# Shaping a minibinder against a bacterial thioredoxin

A tryptophan stands out from a helix of the thioredoxin from Lentisphaerae bacterium ADurb.Bin242, just beyond the Cys-Gly-Pro-Cys motif typical of these redox proteins. That helix and the neighbouring loops formed the site for an 85-residue minibinder. All structures and binding effects described here came from computation, not measurement.

Target sequence: MSLQNKITVIKFTRKNCGPCRTLEWILEGIENSLPGVEFIHFDAEENPEKTEKYEVRSVPLILIESNGEVLRHLSGIISREKLLRTIGEVISESGT

Starting binder: PSLREKKEFFVRKLLSLASKISDKEELKRELLRAIRMMRKEGMTDNDIGDVLNEAMEESKHSRDVFRRLVATSTDPELNLTYSLN

Modelled complex:
């Protein structure tokens, strides 16, 4: 039996959020670089249950999950390079 | 000056920096200086993000330049957030 490592990147934003729009510009198209990674976006105001579950206190926030467990929190405006590197770390930690 | 006037001033300043400075490290330093000026004027992280977005919306050149600079910086002054209530 083999374990499947499902990597999920969850992004939280809100409406009328300058930094959120900036991050969207920075990360535009990043899903195309990572076809095996699931990307989910929640508007924090439209999804209060998710916002509470993940204890979101500021946006933008990126969470990286492996098999349903949150392993990384990335707050604010981050680079494509940092996101890709962090995802790689999570994949490496999960594949061993 | 009003918040709108401050934002317009800094949008023009960022566009000027993107057009005049080709050295990436010099441009990064000038961007950080502009952010410090915006904070000194009482502008919030949301306001500063708005200025960056407006500058990036003005042209593909500015968008590519600032997107790359913001994306490669580890400087905490560039880590803009919006607190939830």
């Amino acid at each position: 039996m083999s374990l499947q490592n499902k990597i999920t990147v969850i992004k939280f934003t809100r409406k009328n959020c300058g930094p959120c729009r900036t991050l969207e510009w920075i990360l535009e198209g990043i899903e195309n670089s990572l076809p095996g990674v699931e990307f989910i976006h929640f508007d924090a105001e439209e999804n209060p249950e998710k916002t509470e579950k993940y204890e979101v206190r500021s946006v933008p926030l990126i969470l990286i999950e492996s098999n349903g467990e949150v392993l990384r929190h990335l707050s604010g405006i981050i680079s494509r390079e940092k996101l890709l590197r962090t995802i790689g770390e999570v994949i490496s930690e999960s594949g061993t | 000056p009003s918040l709108r006037e401050k934002k317009e001033f800094f949008v023009r300043k960022l566009l000027s920096l993107a057009s005049k400075i080709s050295d990436k490290e010099e441009l990064k330093r000038e961007l950080l200086r502009a952010i410090r000026m915006m904070r000194k004027e009482g502008m919030t992280d949301n306001d500063i993000g708005d200025v960056l977005n407006e500058a990036m919306e003005e042209s593909k050149h500015s968008r590519d330049v600032f997107r790359r600079l913001v994306a490669t910086s580890t400087d905490p002054e560039l880590n803009l957030t919006y607190s939830l209530n």

The binder laid its third and fourth helices against the target's Gly18 to Ile26 stretch, while its tail reached toward the target's Ile77 and Val59. Every change was made in the binder, and each mutant was compared with the baseline, the best design up to that point.

## 1. Arg67→Lys

Arg67 packed on the target's Trp25 and Ile26 and hydrogen-bonded to the Trp25 backbone, but lay near the like-charged target Arg80. The mutant was predicted to bind more strongly than the starting design and became the baseline. Lys67 stayed on Trp25 and formed a salt bridge with target Glu28, so trading repulsion for attraction probably helped. The tail also gained hydrogen bonds to the target's Ser75 and Ile77.

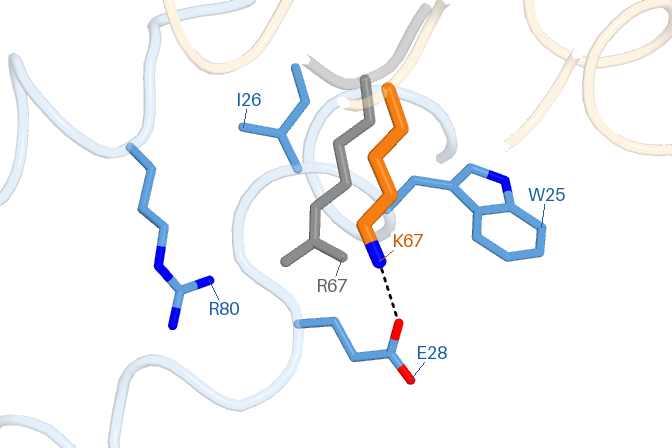
Arg67→Lys beside target Trp25, Ile26, Glu28 and Arg80, with the old side chain gray, the new one orange and target residues blue. Each close-up shows one of several predicted models, with close polar atoms joined by dashes; the text goes by what most predictions agree on, which may be fewer bonds.

## 2. Asn85→Gln

Asn85, the last residue, made no lasting contact with the target. Following the change, predicted binding was about as strong as before, and the baseline stood. Gln85 only grazed target Arg57, apparently too little to matter.

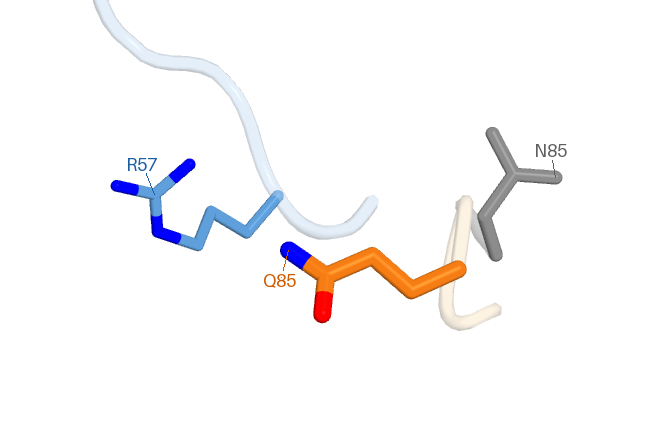
Asn85→Gln near target Arg57.

## 3. Asn46→Glu and Leu80→Ile

Asn46 hydrogen-bonded to the backbone of target Gly18 and touched Pro19. Leu80 lay against target Pro19 and Ile77, pairing backbones with the latter. This mutant was expected to bind far less tightly and was dropped. It had no reliable placement on the target. Glutamate lacks the amide's hydrogen-bond donor, and isoleucine branches closer to the backbone; either could have spoiled the fit.

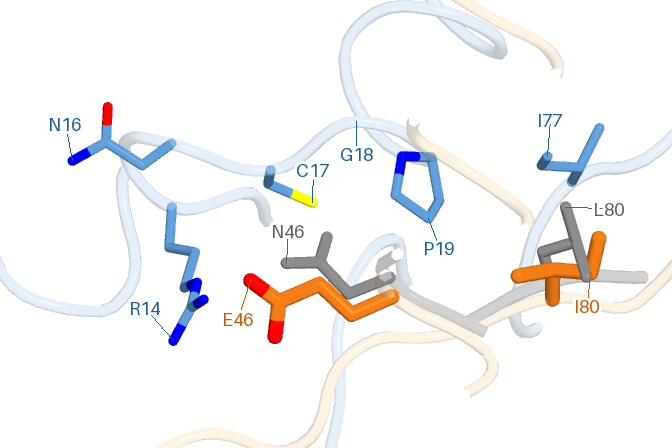
Asn46→Glu and Leu80→Ile around target Gly18, Pro19 and Ile77.

## 4. Asp45→Met and Gly49→Asn

Asp45 brushed target Pro19, and Gly49 lightly touched Gly18, Pro19 and Thr22. Binding was predicted to be far weaker than for the baseline, which was kept. No trustworthy complex emerged. Asparagine may have been too large where the helices approached closely, though Met45 could also have been responsible.

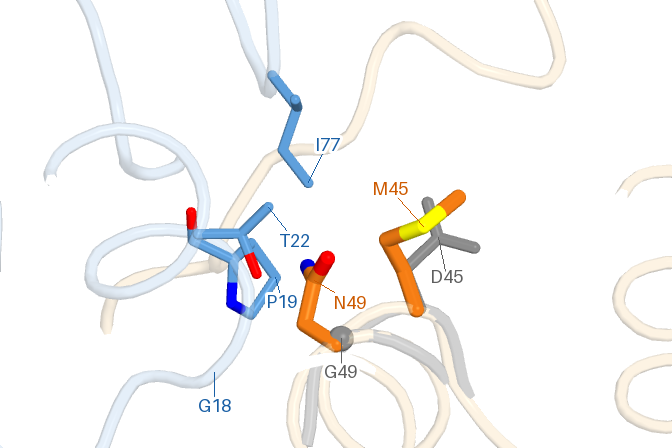
Asp45→Met and Gly49→Asn laid onto the earlier pose, near target Gly18, Pro19 and Thr22.

## 5. Leu52→Tyr and Thr81→Leu

Leu52 just reached target Thr22, while Thr81 skimmed several target residues, including Val59, Pro60 and Gly76. Following these changes, modelled binding was much weaker, and neither was retained. The binding position became uncertain, perhaps because there was little room for a larger side chain at one or both sites.

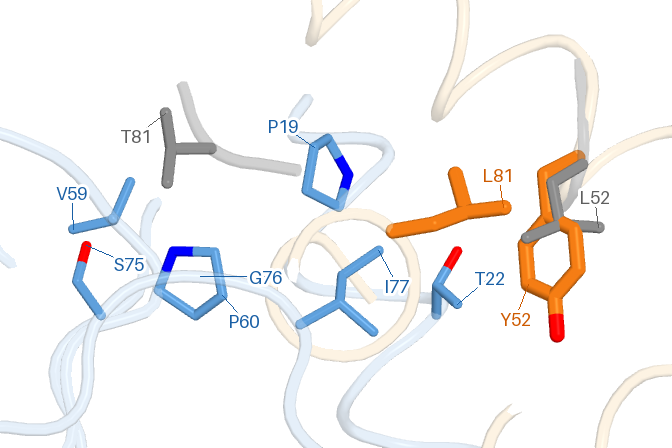
Leu52→Tyr and Thr81→Leu laid onto the earlier pose, near target Thr22, Val59, Pro60 and Gly76.

## 6. Leu52→Asn and Leu80→Arg

Leu52 had its glancing contact with target Thr22, and Leu80 its hold on target Pro19 and Ile77. The mutant was expected to bind far less tightly and was discarded. Again the complex could not be modelled with confidence. A charge would plausibly suit that nonpolar patch poorly, but Asn52 might equally have disturbed the binder's own packing.

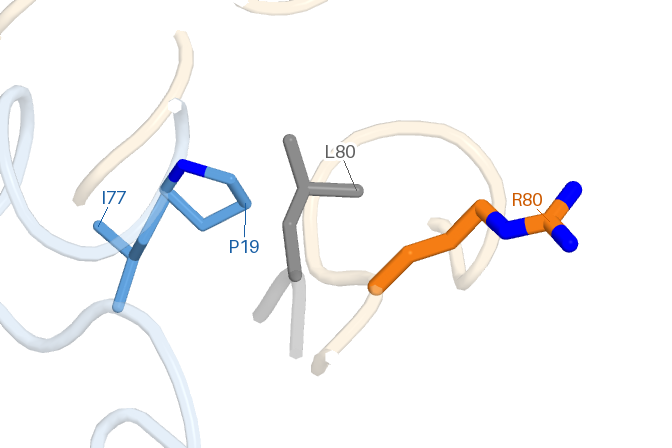
Leu80→Arg beside target Pro19 and Ile77.

## 7. Leu52→Ala and Ala71→Ile

Leu52 sat at the edge of target Thr22, and Ala71 shared a backbone hydrogen bond with target Arg80. The mutant was predicted to bind less strongly, so the baseline remained. Its placement was unreliable. Larger, polar and smaller replacements for Leu52 had now all accompanied losses, suggesting a structural role, although none was tested alone.

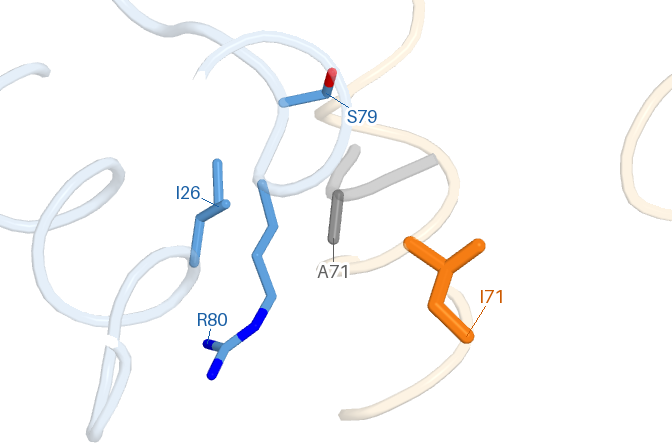
Ala71→Ile laid onto the earlier pose, near target Ile26, Ser79 and Arg80.

## 8. Gly49→Ser and Leu78→Ile

Gly49 lay close to target Gly18, Pro19 and Thr22, and Leu78 grazed target Ile77. Following both changes, computed binding was about the same, and they were not adopted. Ser49 packed on Gly18 and Pro19 as the binder's Asn46 lost contact with Pro19, possibly an even exchange. Ile78 remained peripheral.

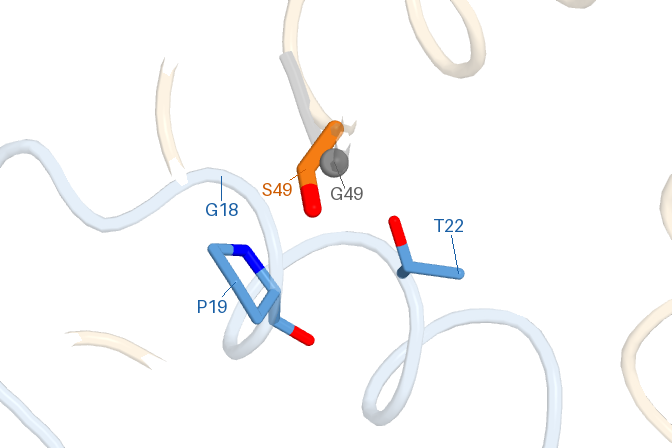
Gly49→Ser beside target Gly18, Pro19 and Thr22.

## 9. Asn53→Tyr and Thr74→Gln

In this baseline, Asn53 rested on target Arg21 and Thr74 brushed target Ser79. The mutant was expected to bind about as tightly as the baseline, which stayed in place. Tyr53 reached both Arg21 and Trp25, and Gln74 skimmed target Arg85. There seemed to be room for a ring at position 53, but the added contact brought no net gain.

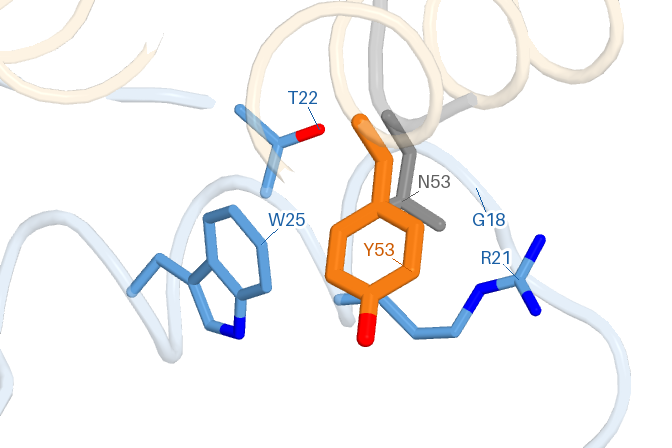
Asn53→Tyr among target Gly18, Arg21, Thr22 and Trp25.

## 10. Glu58→Lys and Glu77→Ala

Neither glutamate had a persistent contact with the target. The mutant was predicted to bind far more strongly and became the baseline. The new residues made no steady contacts either. Elsewhere, the binder's Met56, Lys67 and Val70 gained packing on target Thr22, Ile26 and Ile78, respectively, while the salt bridge to Glu28 disappeared. Shedding negative charge may have suited this mildly acidic target or resettled the binder, but the cause remained uncertain.

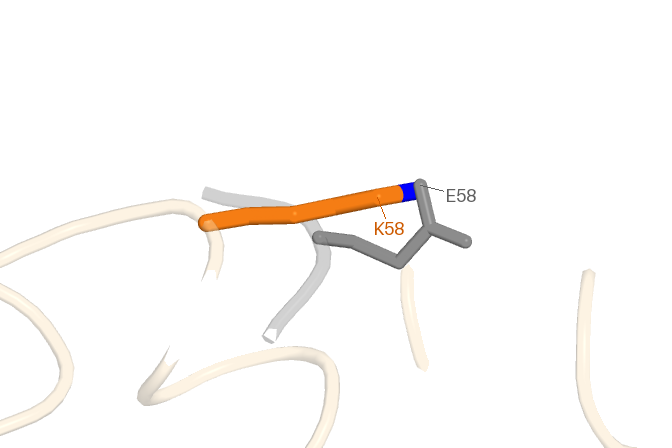
Glu58→Lys, with no target residue close enough to draw.

## 11. Gly49→Ala and Asn53→Glu

Gly49 still bordered target Gly18, Pro19 and Thr22. Asn53 now hydrogen-bonded to Gly18 and Thr22 and packed on the target's Arg21, Thr22 and Trp25. Following these changes, predicted binding was far weaker, and both were rejected. No dependable pose was found. Since serine had fitted at 49 and tyrosine at 53, a carboxylate close to backbone carbonyls was the likelier trouble, though Ala49 was not cleared.

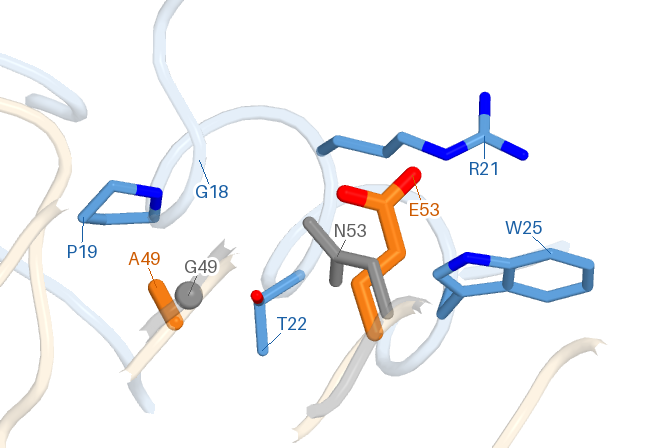
Gly49→Ala and Asn53→Glu laid onto the earlier pose, near target Gly18, Arg21, Thr22 and Trp25.

## 12. Met56→Phe and Phe66→Tyr

Met56 lay against target Thr22 and Trp25, and Phe66 against Thr22 and Ile26. The mutant was expected to bind much less tightly and was set aside. Phe56 kept the methionine's partners, but Tyr66 lost the phenylalanine's and only grazed Trp25. The binder's Val70 also came off target Ile78. The added hydroxyl, the bulkier Phe56 or both probably upset a snug, largely nonpolar cluster.

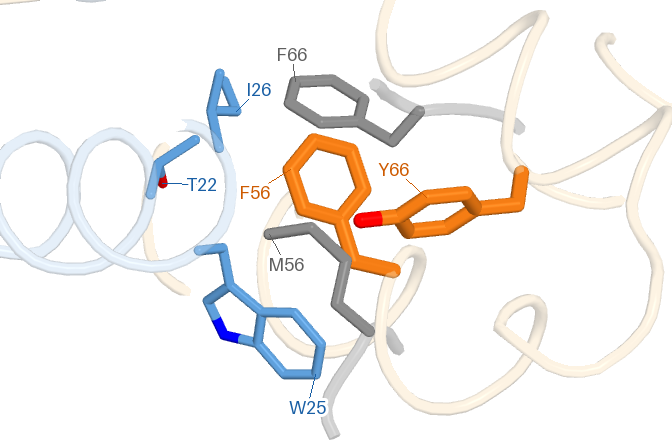
Met56→Phe and Phe66→Tyr against target Thr22, Trp25 and Ile26.

## 13. Leu31→Gln and Ser62→Met

Leu31, in the second helix, and Ser62, in the fourth, had no stable target contacts. The mutant was predicted to bind more strongly and became the baseline. Neither replacement engaged the target, but the binder's Phe66 gained packing on target Ile77, and Leu80 regained its backbone hydrogen bond there. Leu84 lost touch with target Ala44. The effect was presumably indirect and could not be assigned to either change.

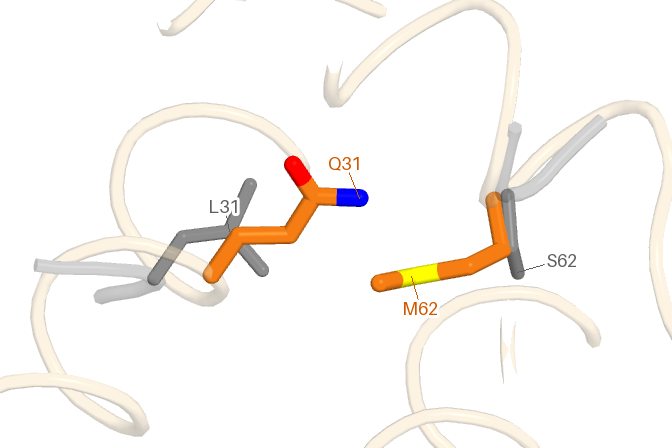
Leu31→Gln and Ser62→Met, with no target residue close enough to draw.

## 14. Asp50→Tyr and Ser83→Asp

Asp50 by now only brushed target Gly18, and Ser83 skimmed target Arg57 and Ser58. Following the changes, modelled binding was about as strong as before, and the baseline was kept. Tyr50 packed on target Asn16 and Gly18 and hydrogen-bonded to the Asn16 backbone, while Asp83 formed no salt bridge with Arg57. Contacts at this rim seemed to be worth little.

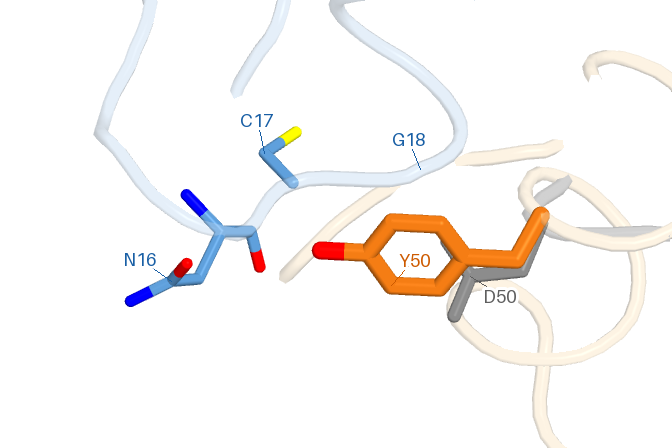
Asp50→Tyr beside target Asn16, Cys17 and Gly18.

## 15. Asn46→Thr and Leu84→Tyr

Asn46 hydrogen-bonded to the backbone of target Gly18. Leu84 nestled against target Val56, Arg57 and Val59, pairing backbones with Arg57. The mutant was expected to bind less tightly and was not kept. The shorter Thr46 lost its hydrogen bond, and Tyr84 kept the backbone pairing but left Val56. Either loss could have contributed.

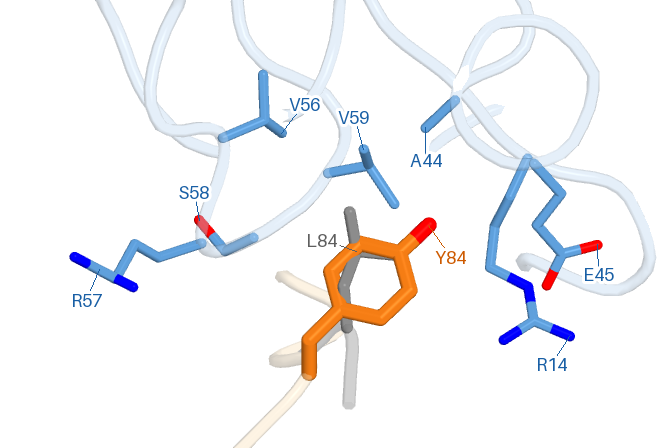
Leu84→Tyr near target Val56, Arg57 and Val59.

## 16. Arg63→Glu and Leu84→Phe

Arg63 rested on target Trp25, and Leu84 on target Val56, Arg57 and Val59. The mutant was predicted to bind less strongly than the baseline, which remained. Glu63 still touched Trp25, and Phe84 even added target Ala44 and Thr51. However, the binder's Asn53 and Met56 lost some packing, and Tyr82 lost a hydrogen bond to target Arg14. Glutamate cannot offer tryptophan a cation–π interaction as arginine can, and the larger Phe84 may have shifted the tail.

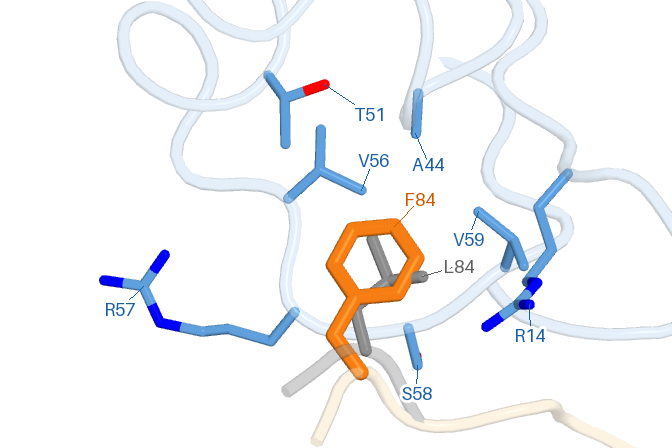
Leu84→Phe among target Ala44, Thr51, Val56, Arg57 and Val59.

## What the predictions favored for this target

The best design was mutant 13, carrying Leu31→Gln, Glu58→Lys, Ser62→Met, Arg67→Lys and Glu77→Ala. Its interface was modelled confidently, and it was predicted to bind far more strongly than the starting design.

Final binder: PSLREKKEFFVRKLLSLASKISDKEELKREQLRAIRMMRKEGMTDNDIGDVLNEAMEKSKHMRDVFKRLVATSTDPALNLTYSLN

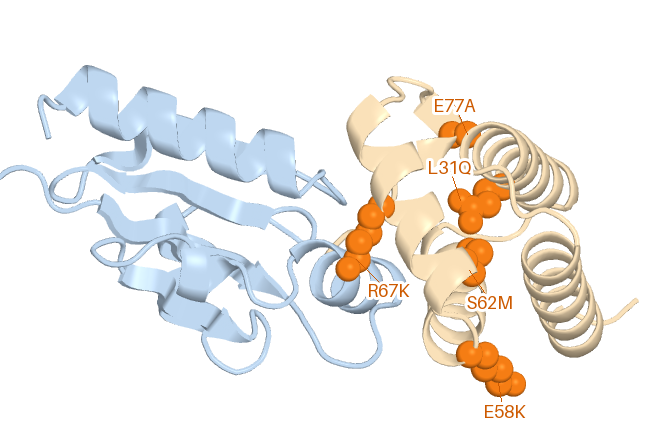
The final complex, with the target pale blue, the binder pale orange and side chains that differ from the start as orange spheres.

The predictions favored a close-fitting nonpolar cluster of binder Met56, Phe66 and Val70 over the target's Thr22, Trp25, Ile26, Ile77 and Ile78. Long charged side chains bordered it, with Arg63 and Lys67 beside Trp25 and Glu57 paired with target Arg21. The neutral amides of Asn46 and Asn53 hydrogen-bonded to the target backbone at Gly18, with a small residue at binder position 49 between them.

In the binder's tail, the models favored leucines at 80 and 84 flanking Tyr82, combining packing with backbone hydrogen bonds to target Ile77, Arg57 and Val59, respectively. Changes away from the interface also mattered, notably the joint removal of two glutamates.

The changes to avoid, judged only from paired mutants, were replacing Leu52 or Leu80, placing glutamate at 46, 53 or 63, enlarging 56 and 66 together, and putting a ring at 84. Additional contacts did not by themselves mean stronger predicted binding.